# Reading an Antibody Interface, One Mutant at a Time

The target is a nuclear transport factor 2 family protein from an Alphaproteobacteria bacterium; the sequence may be one domain of it. The binder is an antibody Fv, one heavy and one light variable domain, numbered sequentially along each chain.

Target: MVPFPCLKEVVVNSIENRLRLAELGPDPEFFAQVLADDAVLDSQQAKAQVVEAHRGDKGAKFTKVEMSDFQFVDHGTVVVVTCSGTYAGPQWSGTLKFMRVWLNKDGKWQIIAGSISK

Starting design: VH: EVKLQESGPGLVAPSQSLSITCTVSGFSLTKYDVNWVRQPPGKGLEWLGMIHSNGDTDYNSALKSRLSISKDNSKSQVFLKMNSLQTDDTARYYCARDDGRSREEVDDYWGQGTSVTVSS VL: DIELTQSPASLAVSLGQRATISCRASKSVINDNQNRLFWYQQKPGQPPKLLIYLALALGSGVPDRFWGSGSGTDFTLNIHPVEEEDAATYYCQHATPESATFGAGTKLEIK

Folding the sequences together gives this model.
């Protein structure tokens, strides 16, 4: 019997929910942990810039962050995730589309690439 | 609704055998594994063994010589037998099913356990 | 055979603070690139309840104030903010298709 083959999907989905909470919080330490040091991100963002954007009083203060329309494509040690994120806050409200590439290395999941679109 | 319920003898004399029945409902024993776990009073959890959906069994290596797990799929029952009981076999005995097959949520299901005292 | 060492054996945490509970495995719990490590909560007079599976994933109905971290041999269970109903004993577990082992447990009290 194969263990539920979406165990990777369920684990990655739980991390994605933690990511949602880290945007809401915000929680820069979470981003420091899940972004690979050499992650390739849109708009020339470096890992340090993403982490700093979520620190304390410098991060956007969202009142709602919802993620939906998840799709998971399992490539073994890599899972590609796409989803929609709906944000509400005093500075901005809107919907973004995300793609994130998660790599499992020695049991640890990290984002190695990501993109954001309208 | 998924349920598991253990039924056992309560009091057993040393050197005798223990038989406990786990009666399940809300799922098929042909699709899920069932585990046995015990907990001595005031102490931690100890895994005893399991019976797989296909009927294969695995046991805690320290207890294997004394344990037998079987099931009757048509009656929705899992059986634990333990031989040569001693006073340190006094514990609450649980049967449990993990829910590692859910796509949306993962949960486990435990019986309330049945208390077994080994005493003269 | 794998051994799991939980620390501390007990702790007391104020309401609203963070509780951190450690589990160390004597050898790696990784199988098929998954950490086969689980966390259970047990309140007095109740059976255990699964909190975290595969080191990181929340069990059914478990609030987001619980989360797991770690990989390989060193794992933590975190609770923040701690609430009254979190007073319980917490067990880590390593499980394979053929076996399971529990840690000795960590008792959490609310002070």
């Amino acid at each position: 019997m194969v263990p539920f083959p979406c165990l990777k999907e369920v684990v990655v989905n739980s991390i994605e929910n933690r990511l949602r909470l880290a945007e809401l919080g915000p929680d820069p330490e979470f981003f420091a942990q899940v972004l690979a040091d050499d992650a390739v991100l849109d708009s020339q963002q470096a890992k340090a810039q993403v982490v700093e954007a979520h620190r304390g009083d410098k991060g956007a203060k969202f009142t709602k962050v919802e993620m939906s329309d998840f799709q998971f494509v399992d490539h073994g040690t890599v899972v590609v995730v796409t989803c929609s994120g709906t944000y509400a806050g005093p500075q901005w409200s809107g919907t973004l589309k995300f793609m994130r590439v998660w790599l499992n290395k020695d049991g640890k999941w990290q984002i190695i690439a990501g993109s954001i679109s309208k | 609704e998924v349920k598991l319920q253990e039924s056992g003898p309560g009091l057993v004399a040393p050197s005798q055998s223990l038989s406990i029945t786990c009666t399940v409902s809300g799922f098929s024993l042909t699709k899920y594994d069932v585990n046995w776990v015990r907990q001595p009073p005031g102490k931690g959890l100890e895994w005893l063994g399991m019976i797989h959906s296909n009927g294969d069994t695995d046991y805690n290596s320290a207890l294997k010589s004394r344990l037998s797990i079987s099931k009757d799929n048509s009656k929705s029952q899992v059986f634990l037998k333990m031989n040569s009981l001693q006073t340190d076999d006094t514990a609450r005995y649980y049967c449990a099913r993990d829910d590692g097959r859910s796509r949306e949520e993962v949960d486990d299901y435990w019986g309330q356990g049945t208390s077994v005292t080994v005493s003269s | 055979d794998i051994e799991l060492t939980q620390s501390p054996a007990s702790l007391a945490v104020s309401l609203g603070q963070r509780a951190t509970i450690s589990c160390r495995a004597s050898k790696s719990v990784i199988n098929d690139n998954q950490n086969r490590l689980f966390w259970y909560q047990q309140k007095p007079g109740q059976p255990p309840k699964l909190l975290i599976y595969l080191a990181l994933a929340l069990g059914s109905g478990v609030p987001d104030r619980f989360w797991g971290s770690g990989s390989g041999t060193d794992f933590t269970l975190n609770i923040h903010p701690v609430e009254e109903e979190d007073a319980a004993t917490y067990y880590c577990q390593h499980a394979t298709p053929e076996s399971a082992t529990f840690g000795a447990g960590t008792k959490l009290e609310i002070k």

Take every structure and every binding outcome here as computed from models, not measured.

How does the starting design sit? Mostly on its light chain. In CDR-L2, L54, L56 and A57 rest on a greasy helical patch of the target, L7, V10, V11 and I15, joined by framework Y53 on V10. The backbone of light L58 hydrogen-bonds to the target's S14. Framework D64 pairs with the target's R20 and hydrogen-bonds to N17, while W67 covers R18. CDR-L1 reaches the target's 104–107 stretch: I30 touches D106, the backbone of N33 hydrogen-bonds to N104, and the side chain of N35 bonds to the backbone of G107. Framework S71 likewise bonds to the backbone of D106. The heavy chain adds R103 of CDR-H3, lying against the target's F4. This design is our first baseline.

## 1. Heavy G100→M / light N35→Q

Problem: I'd be much obliged if you could tell me whether heavy G100→M / light N35→Q improves the binder's affinity for the target.

Solution: No, predicted affinity drops, and the baseline stands. Heavy G100, in CDR-H3, only grazes the target's F4 and L7; light N35, in CDR-L1, holds the backbone of G107 through its side chain. The mutant's interface isn't modelled reliably enough to read new contacts. Glutamine keeps the amide but is longer, so it may fit that hydrogen bond less well.

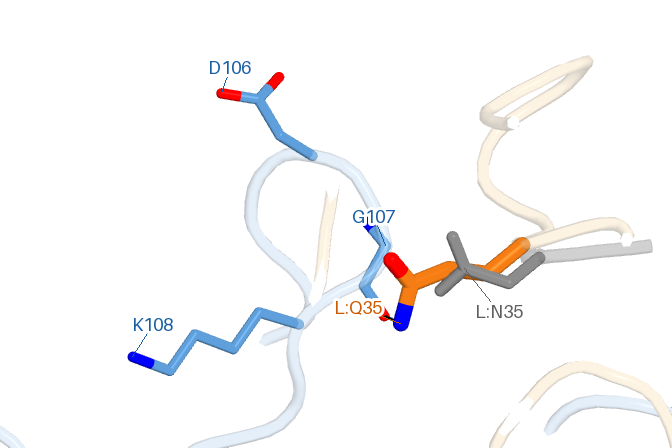
Light N35→Q in close-up, with the old side chain gray, the new one orange, and the target's D106, G107 and K108 blue. Each close-up shows one of several predicted models, with close polar atoms joined by dashes; the text follows the consensus of the predictions, so the two can differ.

## 2. Light N33→F / light Y53→W

Problem: Gain, loss or no change from light N33→F / light Y53→W?

Solution: Loss, and a large one by prediction; the baseline is kept. N33 sits in CDR-L1 against the target's N104, with a backbone hydrogen bond to it. Y53, in the framework, lies on V10. The model gives no trustworthy picture of the replacements. Perhaps a bulky aromatic ring suits the spot beside polar N104 poorly, but the two edits can't be separated.

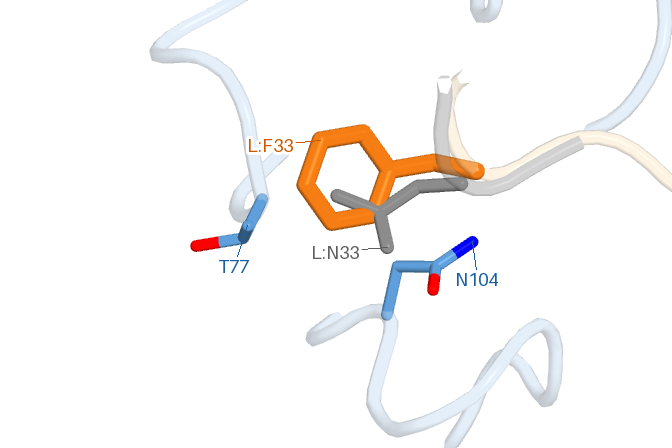
Light N33→F in close-up, with the target's T77 and N104.

## 3. Heavy S102→R / light N35→R

Problem: What happens to binding if we go with heavy S102→R / light N35→R?

Solution: It is predicted to get much weaker, so the baseline remains. Heavy S102, in CDR-H3, lightly touches the target's F4 and V10, while light N35 bonds to the backbone of G107. Where the two arginines end up is uncertain in the model. A long, charged side chain is probably a poor stand-in for asparagine's short amide at light 35.

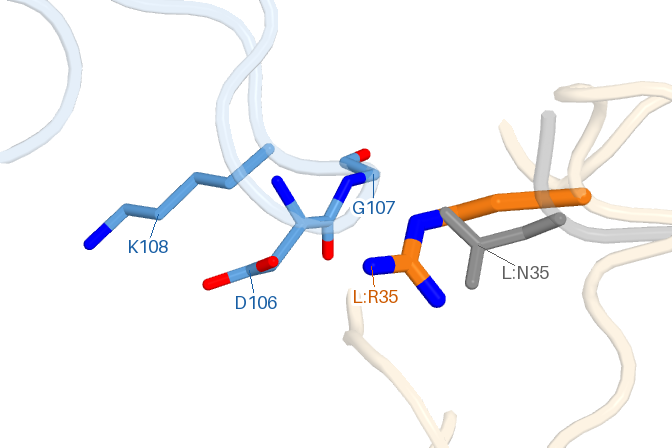
Light N35→R, laid onto the earlier design's pose, with the target's D106, G107 and K108.

## 4. Heavy R103→F / light A57→L

Problem: True or false: compared with the baseline, heavy R103→F / light A57→L changes binding to the target very little.

Solution: False; binding is predicted to deteriorate badly, and neither edit is carried forward. Heavy R103 lies against the target's F4 from CDR-H3, and light A57, in CDR-L2, nestles on V10 and V11. The new contacts can't be read with confidence. Leucine is greasy enough for two valines, so its extra size may be the trouble, though phenylalanine could share the blame.

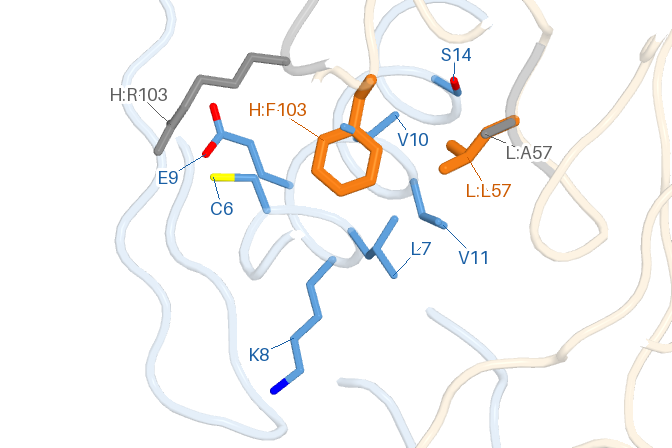
Heavy R103→F and light A57→L, laid onto the earlier design's pose, with the target's C6, L7, K8, E9, V10, V11 and S14.

## 5. Heavy S53→W / heavy V106→I

Problem: If heavy S53→W / heavy V106→I went into the binder, would the complex with the target be more or less stable?

Solution: About equally stable, by prediction; the baseline doesn't move. Position 53, in CDR-H2, has no lasting contact with the target before or after. In CDR-H3, V106 brushes the target's V10, and I106 rests on it more fully. That small greasy addition seems to buy little.

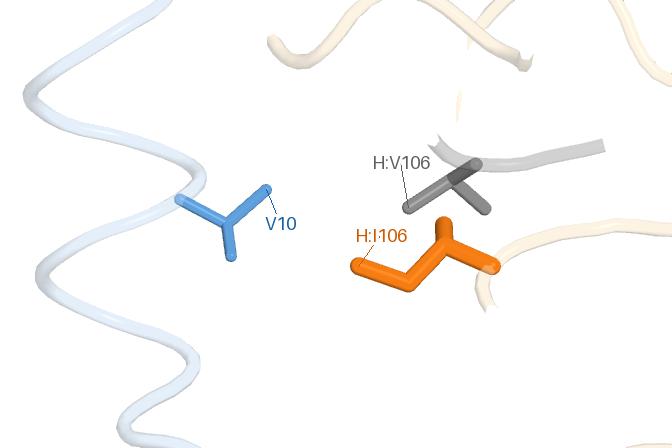
Heavy V106→I in close-up, with the target's V10.

## 6. Heavy S102→E / heavy R103→K

Problem: Could you kindly tell me if the heavy S102→E / heavy R103→K version has improved binding over the baseline?

Solution: No, predicted binding is on a par, and the baseline is retained. Both residues sit in CDR-H3. S102's light touch on the target's F4 and V10 vanishes with glutamate. R103 leaves F4, and K103 merely skims V10. Contacts are lost without a visible penalty, which suggests they contribute little.

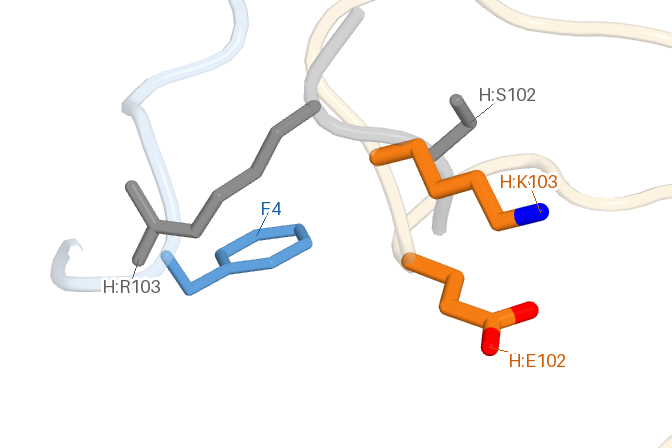
Heavy R103→K and S102→E, with the old binder laid onto the new pose and the target's F4 shown.

## 7. Heavy R103→L / light Y53→F

Problem: I'd be much obliged if you could tell me whether heavy R103→L / light Y53→F improves affinity.

Solution: No, predicted affinity is steady, and the baseline carries on. Heavy L103 trades the target's F4 for L7 and V10, and the modelled pose moves. Light F53 stays on V10, as Y53 did. Phenylalanine is tyrosine without its hydroxyl, so the ring may be what matters there, unless L103 hides a small cost.

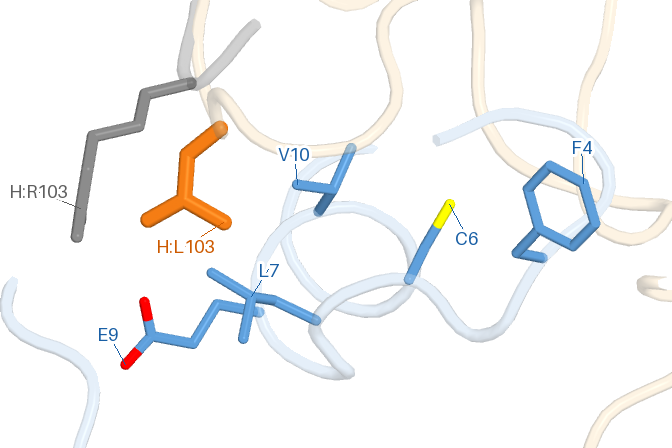
Heavy R103→L in close-up, with the target's F4, C6, L7, E9 and V10.

## 8. Light Y53→S / light L56→W

Problem: Gain, loss or no change from light Y53→S / light L56→W?

Solution: Loss, by prediction, and the baseline holds. Framework S53 gives up the contact Y53 had with the target's V10. In CDR-L2, W56 keeps L56's neighbours V11 and I15 and adds V34, while the pose shifts. Small, polar serine can't replace an aromatic ring on valine, and tryptophan's extra contact evidently doesn't make up the difference.

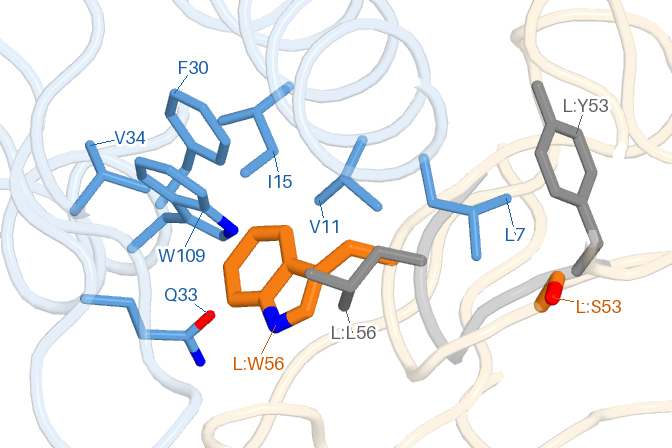
Light L56→W and Y53→S in close-up, with the target's L7, V11, I15, F30, Q33, V34 and W109.

## 9. Heavy S102→E / heavy R103→E

Problem: What happens to binding if we go with heavy S102→E / heavy R103→E?

Solution: Nothing much; it's predicted to be roughly unchanged, and the baseline stays. Both CDR-H3 glutamates lose touch with the target, so R103's contact with F4 goes. The pose shifts, and light Q34 now rests against the target's K8. Even reversing the charge at heavy 103 costs nothing visible, though the new light-chain contact may compensate.

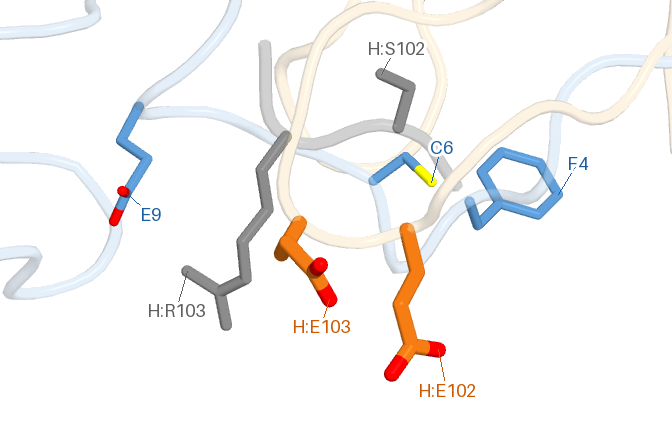
Heavy R103→E and S102→E in close-up, with the target's F4, C6 and E9.

## 10. Heavy G100→R / heavy S102→G

Problem: True or false: compared with the baseline, heavy G100→R / heavy S102→G changes binding to the target very little.

Solution: True, by prediction, and the baseline is unchanged. In CDR-H3, G100 grazes the target's F4 and L7, but R100 holds nothing steadily. S102 grazes F4 and V10; G102 grazes L7 instead. One set of faint contacts replaces another, which fits a flat result.

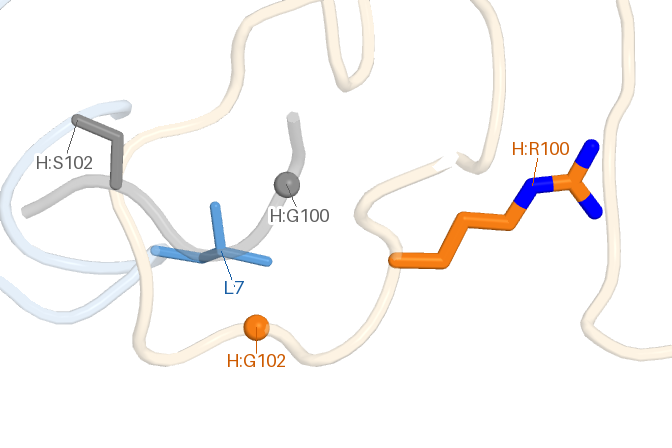
Heavy S102→G and G100→R, with the old binder laid onto the new pose and the target's L7 shown.

## 11. Light N33→D / light Q34→L

Problem: If light N33→D / light Q34→L went into the binder, would the complex with the target be more or less stable?

Solution: More stable, by prediction, and both edits enter the baseline. In CDR-L1, D33 forms a salt bridge with the target's K8 and keeps the backbone hydrogen bond to N104. L34 settles on L7 and K8, where Q34 made only light contacts. There is a price: L58's backbone bond to S14 and S71's bond to the backbone of D106 disappear, though S71 now rests on G107. Acid meeting lysine is a likely source of the gain, but L34 may share it.

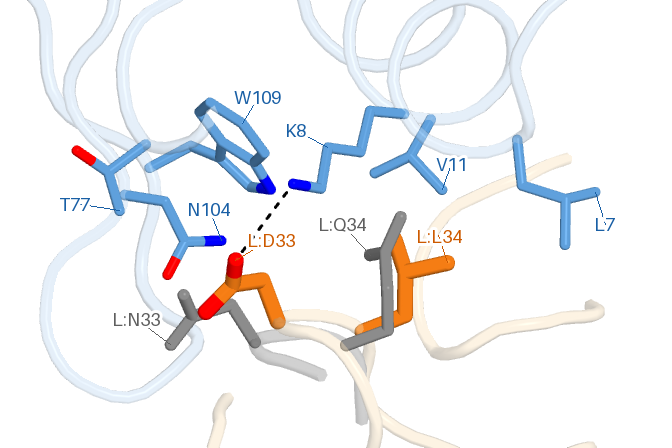
Light N33→D and Q34→L in close-up, with the target's L7, K8, V11, T77, N104 and W109.

## 12. Light D33→Y / light L54→S

Problem: Could you kindly tell me if the light D33→Y / light L54→S version has improved binding over the baseline?

Solution: No, predicted binding has declined sharply, and the baseline keeps D33 and L54. D33, in CDR-L1, holds the target's K8 and N104; L54, in CDR-L2, lies on L7 and V11. The mutant's own contacts are too uncertain to describe. Tyrosine lacks the negative charge that pairs with K8, and serine is a weak substitute for leucine on a greasy patch, so either edit could hurt.

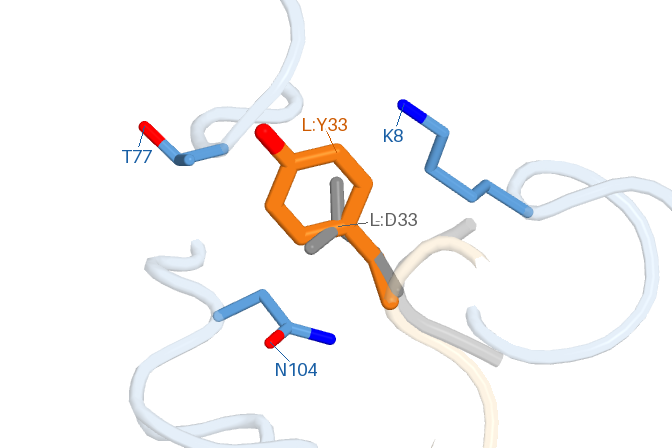
Light D33→Y in close-up, with the target's K8, T77 and N104.

## 13. Heavy E104→Y / light I30→V

Problem: I'd be much obliged if you could tell me whether heavy E104→Y / light I30→V improves affinity.

Solution: Yes, predicted affinity improves, and both edits join the baseline. Heavy E104, in CDR-H3, has no steady partner; Y104 lies on the target's L7. In CDR-L1, V30 keeps I30's contacts with D106 and G107, while D33 also comes to rest on N104. An aromatic ring suits leucine better than a charged acid does, which may explain the gain, though the edits weren't tested apart.

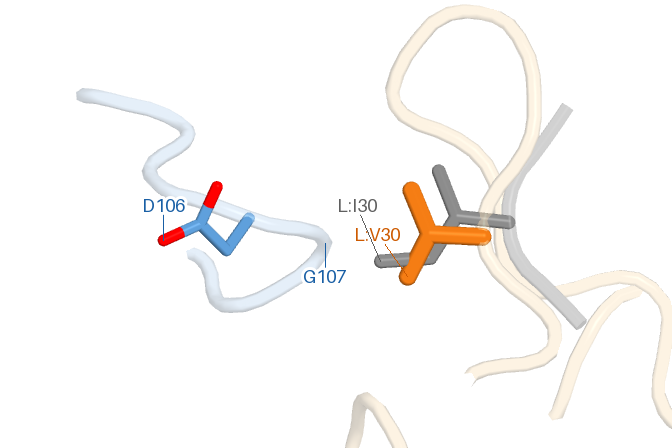
Light I30→V in close-up, with the target's D106 and G107.

## 14. Heavy D56→N / heavy R101→H

Problem: Gain, loss or no change from heavy D56→N / heavy R101→H?

Solution: No change, by prediction, so the baseline stays put. Position 56 is in CDR-H2 and 101 in CDR-H3; neither holds the target before or after. Losing a charge at each seems to matter little where nothing is touched.

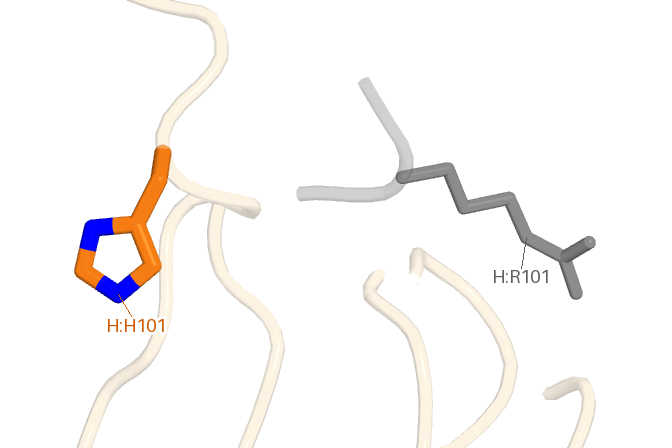
Heavy R101→H, with the old binder laid onto the new pose and no target residue close enough to be drawn.

## 15. Heavy Y104→P / light L34→I

Problem: What happens to binding if we go with heavy Y104→P / light L34→I?

Solution: It is predicted to get weaker, and the baseline keeps Y104 and L34. In CDR-H3, P104 rests on the target's V10 instead of L7. In CDR-L1, I34 still meets L7 and K8, but light L56 loses V11. Proline lacks tyrosine's aromatic ring, a plausible cost, though isoleucine's share is unknown.

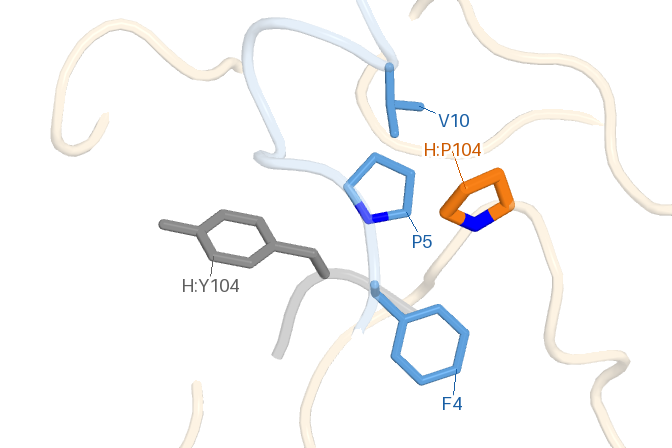
Heavy Y104→P, with the old binder laid onto the new pose and the target's F4, P5 and V10 shown.

## What this target wants from a binder

The best design is the last baseline: the start plus light N33→D, Q34→L and I30→V, and heavy E104→Y. It is predicted to bind far better than the start, with moderate confidence in its modelled interface.

Final design: VH: EVKLQESGPGLVAPSQSLSITCTVSGFSLTKYDVNWVRQPPGKGLEWLGMIHSNGDTDYNSALKSRLSISKDNSKSQVFLKMNSLQTDDTARYYCARDDGRSRYEVDDYWGQGTSVTVSS VL: DIELTQSPASLAVSLGQRATISCRASKSVVNDDLNRLFWYQQKPGQPPKLLIYLALALGSGVPDRFWGSGSGTDFTLNIHPVEEEDAATYYCQHATPESATFGAGTKLEIK

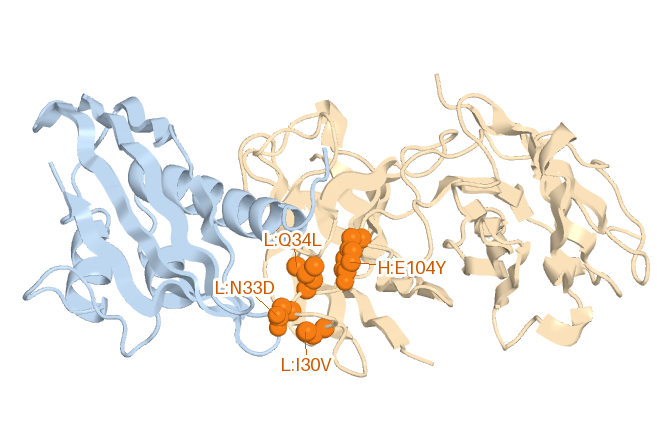
The whole final complex, with the target pale blue, the binder pale orange, and the side chains that differ from the start as orange spheres.

The predictions favor a light chain that does most of the work. At light 33, they favor an acid facing the target's K8, and both bulky aromatics tried there came with large losses. At light 34, leucine on L7 and K8 looks good. Light 35 seems to want asparagine itself, since longer glutamine and arginine both came with losses. Light 53 favors an aromatic ring on V10: phenylalanine was tolerated, but tryptophan and serine sat in losing pairs. Light 54 and 56 are best left as leucine, and light 57 as small alanine, on present evidence. Light D64 and W67, never varied, keep their places by R20 and R18.

On the heavy chain, tyrosine at 104, resting on L7, is the choice the predictions favor. Heavy 102 and 103 accept several side chains with little change, so effort is better spent elsewhere. Most of these edits were tested in pairs, so each single-position lesson remains a hypothesis to test alone.